A binder to the nucleoid-associated protein BJP41_08845 of Candidatus Hamiltonella defensa faced a mixed surface: a largely helical site where oily side chains lay among amides, hydroxyls and charges. The problem was to cover the nonpolar groups without stranding their polar neighbors away from water. All structures and outcomes here were computed, so even the most believable binding effect remains an unmeasured prediction.

Target sequence: MLDNKEIFKEAQKMQDKMQEIQAEIDKLKITGKSGNGLVEIVINGACNCIEVKIDSSLLVKETDKKVVEELVAAAFNHGVKQLSEQKTKKIQLLSKNISLTSDLKLPF

Starting minibinder, 89 residues: QSAAERAAQARSFLEVMKRFAPLIDALREMLEELERSGEDSEAEREEIIRLIEDFRRQNREYFRLMLETAPPEELAEMMREFAASRRRR

The predicted pose of the binder on its target:
């Protein structure tokens, strides 16, 4: 049985690994797209919108308003889905790293 | 992404979750021991609490990822495996 100091140190090591993964997740930048590229939205790892690009061809007629609104929503949803997939892949790497780290001396 | 790949991915999340639960339990026992002894420092107690909270938050995130990723036919068994791992005290 590990003593309390050993358990505490191993918990801190695991916490450090989780922070490393979070840092990689925060670095993610994903471009969501709709309308065959007419609308693009850049989203970062915290799901903050960094940039919105709307092709000027969509800003000519008053009736374009609803089309733009729909394409913006679609671009955002596409970006969030891609971000979710990238987050999942990075977290899977963490799961593998935890399984491979013999330096963690846990009773389980 | 194939069902087999999703299953493998979901199981990797489950394996991390299996490590969080017993670690949280060990930290809780340490916290209880410190409180009983009356020799704990406030800083040490607060750090243990922060670790517990961080691991609980991570466990919830991995659980969500497992639910979103796992093929339905494998999810019931994964849930049983997690529940069994939590009964070790």
């Amino acid at each position: 049985m590990l003593d309390n100091k050993e358990i505490f140190k191993e918990a801190q090591k695991m916490q450090d690994k989780m922070q490393e993964i979070q840092a990689e997740i925060d670095k993610l930048k994903i471009t969501g797209k709709s309308g065959n590229g007419l609308v693009e939205i850049v989203i970062n790892g915290a799901c903050n919108c960094i940039e919105v690009k709307i092709d000027s061809s969509l800003l000519v007629k008053e009736t374009d308003k609803k089309v733009v609104e729909e394409l913006v929503a679609a671009a955002f949803n596409h970006g969030v889905k891609q971000l979710s997939e990238q987050k999942t892949k990075k977290i899977q790497l963490l799961s593998k790293n935890i399984s491979l780290t013999s330096d963690l001396k846990l009773p389980f | 992404q194939s069902a087999a790949e999703r299953a493998a991915q979901a199981r990797s999340f489950l394996e991390v979750m299996k490590r969080f639960a017993p670690l949280i339990d060990a930290l809780r026992e340490m916290l209880e021991e410190l409180e009983r002894s009356g020799e704990d420092s406030e800083a040490e107690r607060e750090e243990i609490i922060r670790l517990i909270e961080d691991f609980r938050r991570q466990n919830r995130e991995y659980f969500r990822l497992m639910l979103e990723t796992a093929p339905p036919e494998e999810l019931a068994e994964m849930m049983r495996e997690f529940a069994a791992s939590r009964r070790r005290r």

The binder began with its first two helices against the target. Below, target residues are labelled as such, and all others are the binder's.

## Variant 1

With p.Pro22Asn/p.Asp54Leu/p.Phe55Tyr, predicted affinity was far lower than for the starting design. Pro22 in helix 1 had touched target Phe108. In helix 2, Asp54 had hydrogen-bonded to target Gln15, and Phe55 had covered target Ala11, Met14 and Gln15. No reliable pose emerged; losing a polar partner or burying a hydroxyl may have contributed.

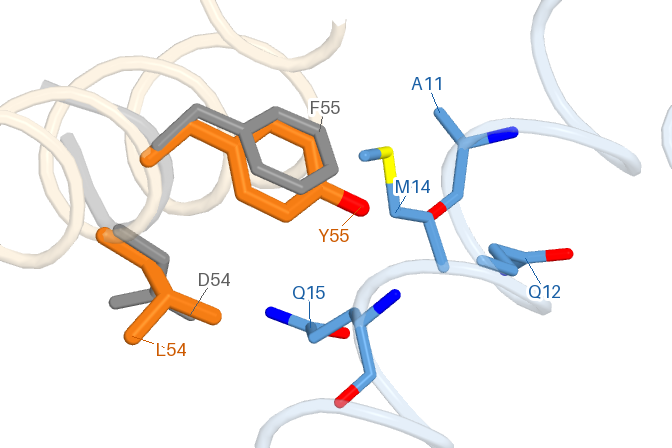
The p.Phe55Tyr/p.Asp54Leu edits laid onto the earlier pose, with old side chains gray, new ones orange, and target Ala11, Gln12, Met14 and Gln15 blue. In every panel, a dashed line is a polar contact in that particular model; a bond that most other predictions lack is treated as absent in the text.

## Variant 2

The helix 1 pair p.Glu29Arg/p.Glu33Asp was predicted to be harmless, without benefit. Position 29 had no lasting target contact with either charge. The shorter Asp33 lost the hydrogen bond to target Asn4, suggesting that this bond was dispensable, while Tyr62 picked up target Met18. Neither edit was kept.

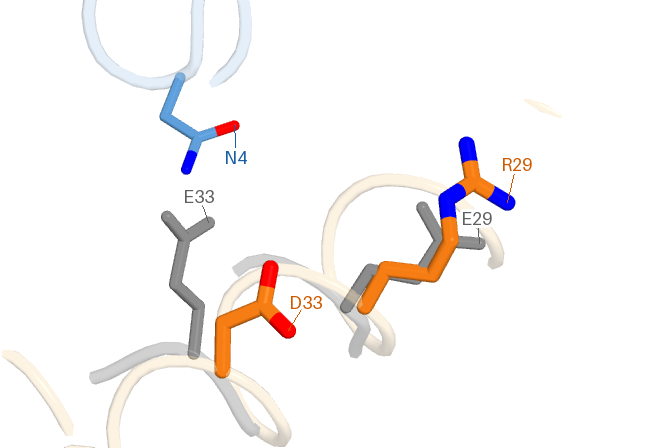
The p.Glu33Asp/p.Glu29Arg edits, shown with target Asn4.

## Variant 3

The calculation placed p.Ala26Gly/p.Glu47Arg/p.Arg89Gln about level with the start, which was retained. Lacking a methyl group, Gly26 only grazed target Ile7. Arg47 in helix 2 lay against target Phe8 as glutamate had, so that contact probably used the side chain's carbons regardless of charge. Terminal position 89 stayed off the interface.

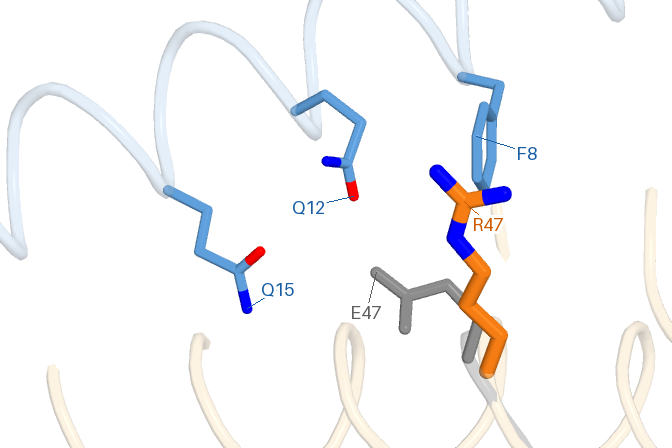
The p.Glu47Arg edit beside target Phe8, Gln12 and Gln15.

## Variant 4

The combination p.Glu47Arg/p.Asp54Gly came out far behind the start in the prediction, with no dependable pose. Since Arg47 had been tolerated in variant 3, suspicion fell on Gly54. Glycine could not reproduce aspartate's side-chain hydrogen bond to target Gln15, and might also have loosened helix 2.

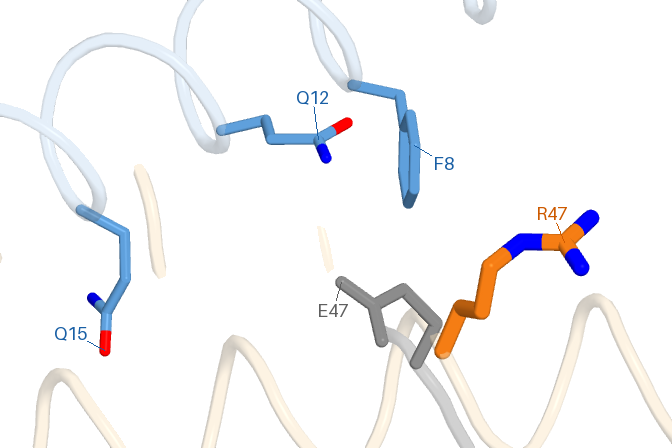
Target Phe8, Gln12 and Gln15 around the p.Glu47Arg edit.

## Variant 5

Relative to the start, p.Met30Ala/p.Arg89Gln was strongly disfavored by the calculation, and the binder's placement became uncertain. Met30 in helix 1 had reached target Asn4 and Phe8, whereas Gln89 had already appeared without penalty. Losing methionine's flexible cover for the aromatic ring was the likelier cause, at least in this sequence background.

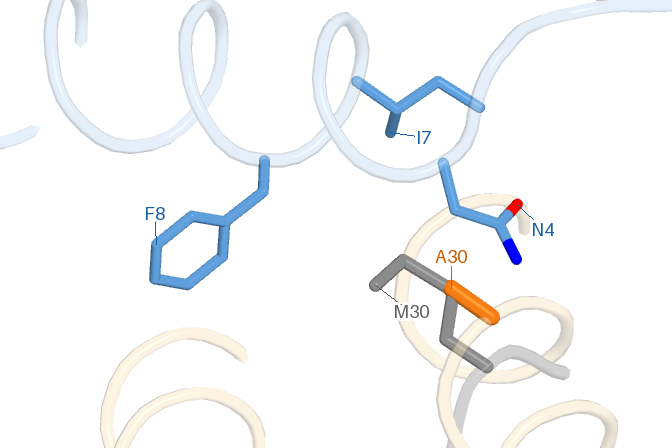
The p.Met30Ala edit near target Asn4, Ile7 and Phe8.

## Variant 6

After p.Ser12Asn/p.Gln58Thr, the modelled interaction was weaker than at the start. Ser12 in helix 1 had only brushed target Gln92, while Gln58 in helix 2 had rested on target Met18. Short, branched threonine might have reached that methionine poorly, but without a trustworthy pose neither edit could be blamed.

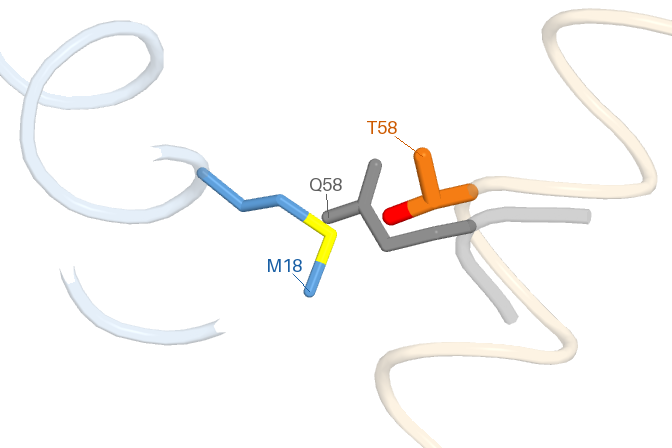
The p.Gln58Thr edit next to target Met18.

## Variant 7

The set p.Arg19Leu/p.Glu33Asp/p.Glu68Tyr was predicted to be very harmful, leaving the start as the best design so far. Arg19 in helix 1 had lain against target Phe108, and Glu68 in helix 2 had skimmed target Ser84. Earlier tolerance of Asp33 pointed toward leucine's shorter reach or tyrosine's bulk, though no settled pose was available to distinguish them.

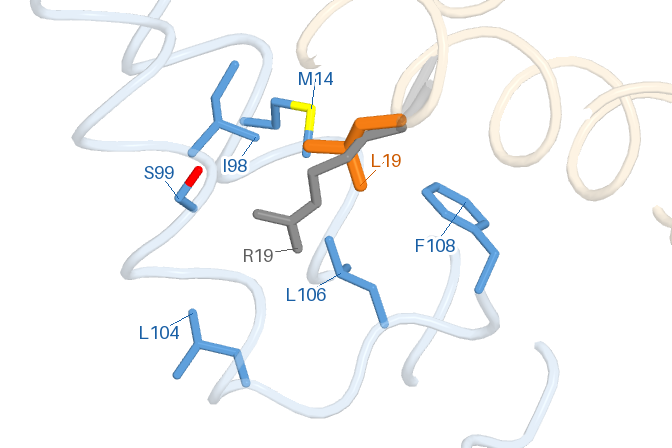
The p.Arg19Leu edit among target Met14, Ile98, Leu106 and Phe108.

## Variant 8

With p.Ser12Ala/p.Pro22Gly/p.Tyr62Asn, the design came out ahead in the prediction, and all three edits were carried forward. Ala12 settled against target Gln92. Gly22 and Asn62 largely withdrew from target Phe108 and Ile91, respectively, while Glu61 gained contact with that isoleucine and Gln9 left target Thr88. These contacts did not clearly explain the gain; helix 1 may have benefited from acquiring alanine and shedding proline.

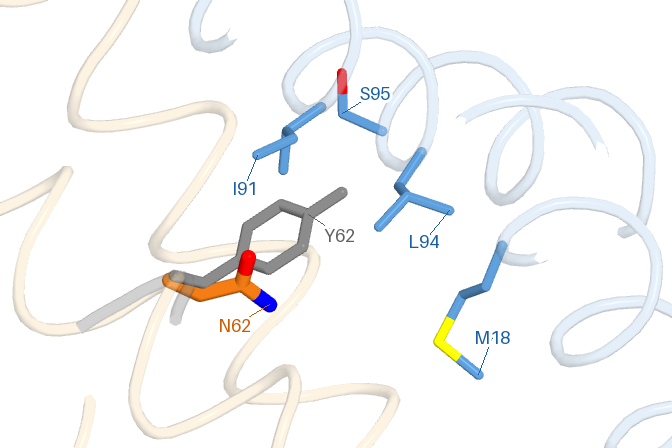
The p.Tyr62Asn edit with target Met18, Ile91, Leu94 and Ser95.

## Variant 9

Predicted affinity was higher for p.Glu15His/p.Phe20Leu than for variant 8, making this the best design so far. In helix 1, Glu15 had scarcely reached target Ile98. His15 packed against target Ile98 and Ser95 and hydrogen-bonded to the serine's side chain and backbone, as suits a flat, polar ring. Leu20 kept target Met14 and Met18 covered but gave up target Leu94. Histidine offered the more obvious explanation, although the edits were not tested separately.

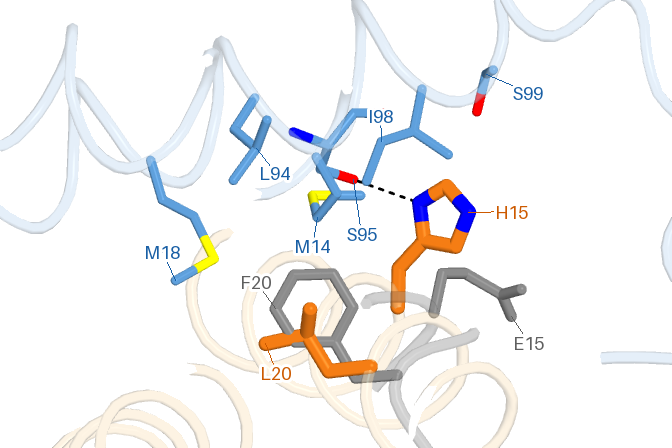
The p.Phe20Leu/p.Glu15His edits facing target Met14, Met18, Leu94, Ser95 and Ile98.

## Variant 10

The calculation heavily disfavored p.Gln9Met/p.Ala12Val/p.Leu23Arg against variant 9 and gave no convincing pose. Along helix 1, Gln9 and Ala12 had shared target Gln92, while Leu23 had sat among target Ala11, Met14 and Phe108. Placing a charge in that nonpolar patch was plausibly costly, as was valine's weaker preference for helices.

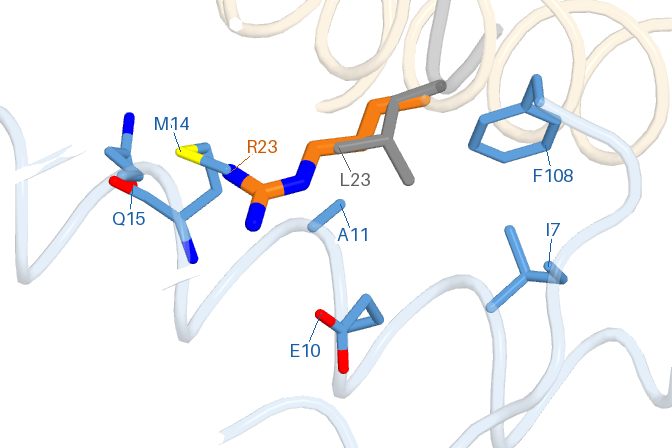
The p.Leu23Arg edit laid onto the earlier pose, near target Glu10, Ala11, Met14 and Phe108.

## Variant 11

The edits p.Gln9Phe/p.Leu23Glu/p.Arg87Lys left the modelled interaction much weaker than in variant 9. Phe9 preserved contact with target Thr88 and Gln92, and position 87 in helix 3 remained uninvolved. Glu23 kept target Met14 but lost target Ala11 and Phe108, and Arg19 also left that ring. With variant 10, this suggested that position 23 suited neither charge.

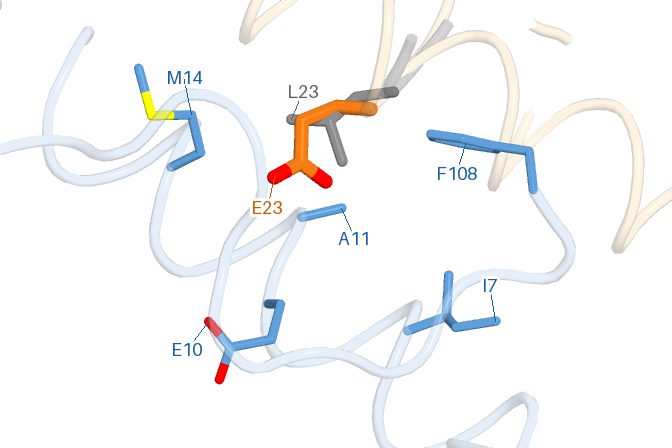
The p.Leu23Glu edit amid target Ile7, Glu10, Ala11, Met14 and Phe108.

## Variant 12

For p.Ala12Thr/p.Phe13Tyr/p.Arg19Asp, predicted affinity fell far below that of variant 9. Thr12 added packing on target Thr88, and Tyr13 hydrogen-bonded to it. However, Arg19 had formed a salt bridge with target Glu10 and touched target Ile98, Leu106 and Phe108. Asp19 replaced all this with a bond to target Ser95, to which His15 lost its own bonds. A short acid probably fitted poorly into this greasy patch bordered by glutamate.

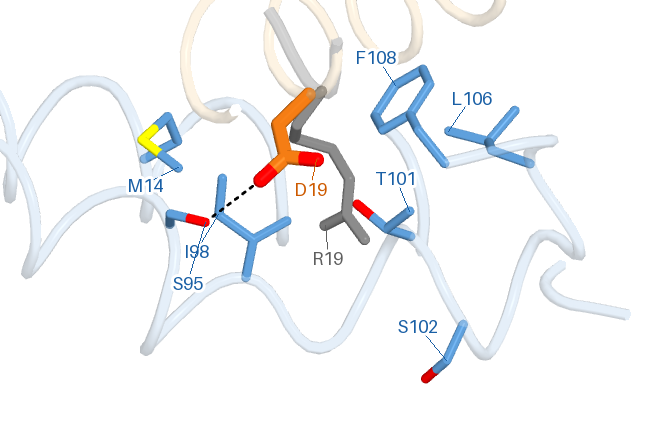
The p.Arg19Asp edit with target Ser95, Ile98, Leu106 and Phe108.

## Variant 13

The pair p.Leu27Ile/p.Ile48Thr finished far behind variant 9 in the prediction. Ile27 in helix 1 retained little of leucine's contact with target Ala11, and the smaller, polar Thr48 in helix 2 hardly met target Phe8. The binder shifted, with Glu47 and Leu51 also leaving that ring and Glu33 losing its bond to target Asn4. Packing here appeared sensitive to side-chain shape and polarity.

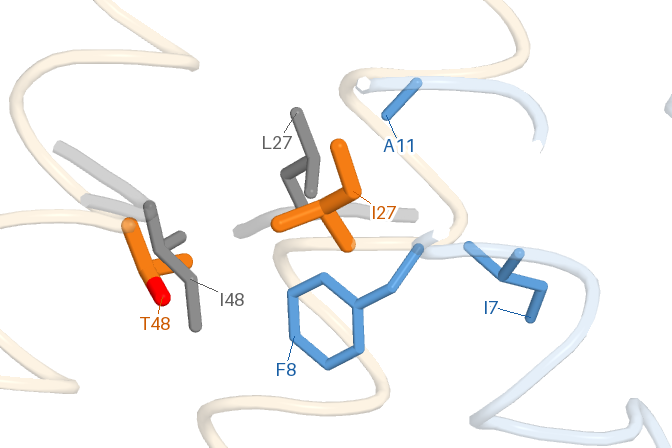
The p.Leu27Ile/p.Ile48Thr edits opposite target Ile7, Phe8 and Ala11.

## Variant 14

Applied to variant 9, p.Ala12Gln/p.Ile48Trp/p.Asn62Trp was predicted to be severely harmful. Gln12 traded packing on target Gln92 for a hydrogen bond to target Ser95. Trp48 stayed on target Phe8, and Trp62 spread across target Ile91, Leu94 and Ser95. Meanwhile, Gln9 and Phe13 lost target Thr88, and His15 lost its bond to the target backbone. The added bulk may have disturbed a better existing fit.

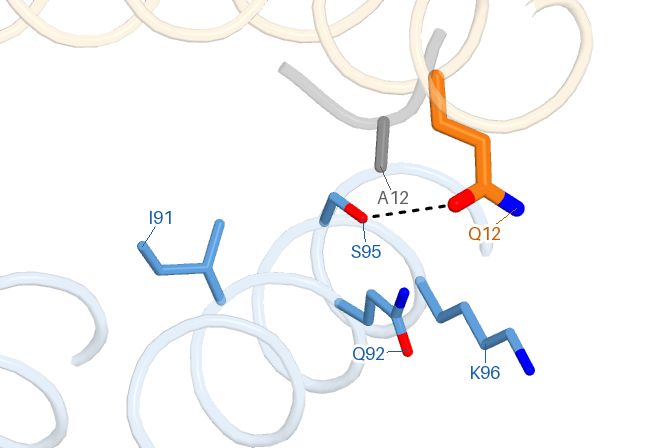
The p.Ala12Gln edit alongside target Ile91, Gln92, Ser95 and Lys96.

## Variant 15

In helix 2, p.Leu51Ile/p.Gln58Ile/p.Asn62Tyr made the modelled interaction much weaker than in variant 9. Ile51 held target Phe8 and Gln15 but lost target Ala11, while Ile58 remained on target Met18. Tyr62 packed on target Ile91 and bonded to its backbone, yet Gln9 and Ala12 lost their packing. Local gains may thus have come at the expense of helix 1.

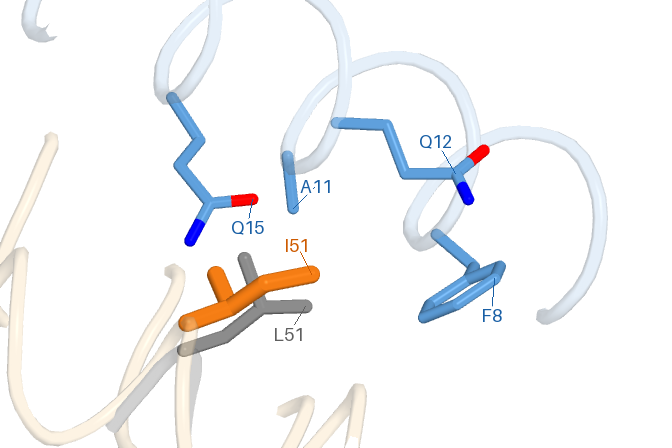
The p.Leu51Ile edit by target Phe8, Ala11, Gln12 and Gln15.

## Variant 16

Predicted affinity was essentially unchanged by p.Glu32Ala/p.Arg89Gln. Neither position 32 in helix 1 nor the terminal residue engaged the target steadily, before or after, which probably explained why removing their charges mattered little. Variant 9 remained the best design so far.

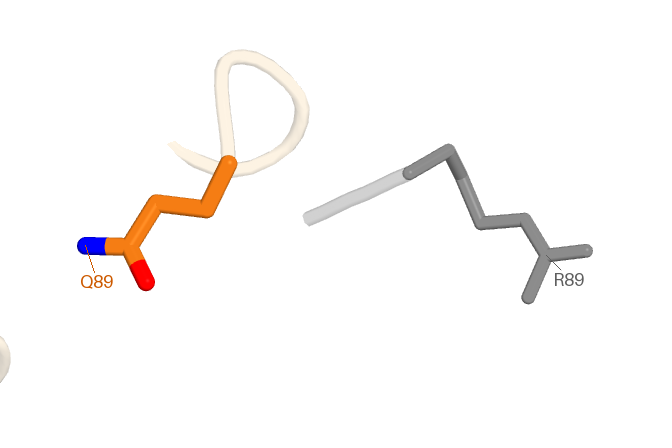
The p.Arg89Gln edit, with the old binder laid onto the new pose and no target residue close enough to draw.

## Variant 17

The set p.Phe13Ile/p.Arg19Tyr/p.Met30Ala was favored by the calculation over variant 9 and was kept. Ile13 held target Ile91 but released target Thr88. Tyr19 replaced arginine's salt bridge with hydrogen bonds to target Glu10 and Ser102, kept target Ile98, Leu106 and Phe108 covered, and added target Met14. A ring tipped with a hydroxyl seemed well matched to this mixed patch, though its effect was not isolated.

Ala30 retained only target Asn4, losing target Ile7 and Phe8, while Leu27 picked up that isoleucine. The same alanine had accompanied a large predicted loss in variant 5, so its cost may have depended on context or been outweighed here.

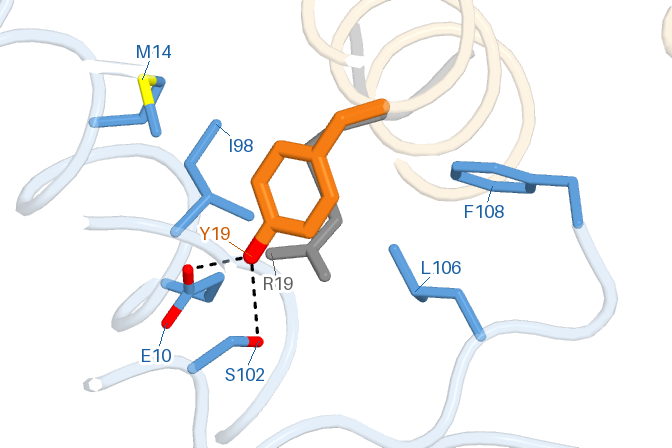
The p.Arg19Tyr edit surrounded by target Glu10, Met14, Ile98, Ser102, Leu106 and Phe108.

## What the predictions favored

Variant 17, which also carried the edits of variants 8 and 9, was the best overall and came out far ahead of the start in the prediction.

Final sequence: QSAAERAAQARAILHVMKYLAGLIDALREALEELERSGEDSEAEREEIIRLIEDFRRQNRENFRLMLETAPPEELAEMMREFAASRRRR

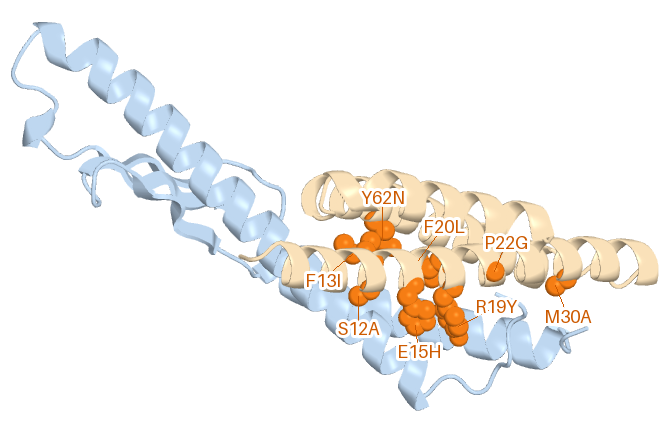
The whole final complex, with the target pale blue, the binder pale orange and side chains that differ from the start as orange spheres.

The predictions favored a nonpolar core spanning two helices. Ile13 and Val16 met target Ile91; Leu20, Leu23 and Phe55 gathered around target Met14; Leu27 covered target Ile7 and Ala11; and Ile48 and Leu51 held target Phe8. Where the target mixed oily and polar groups, the favored designs carried rings able both to pack and to hydrogen-bond, His15 and Tyr19, while Asp54 partnered target Gln15. They also had small residues at positions 12, 22 and 62.

Because edits came in groups, the cautions remained inferences. The calculations argued against charge at 23, a short acid at 19, removing the hydrogen-bonding group at 54, reshaping the aliphatic residues at 27, 48 and 51, and enlarging several interface residues at once. Changes at the noncontacting positions 29, 32 and 89 offered no evident gain, and new contacts often failed to help when established ones were lost.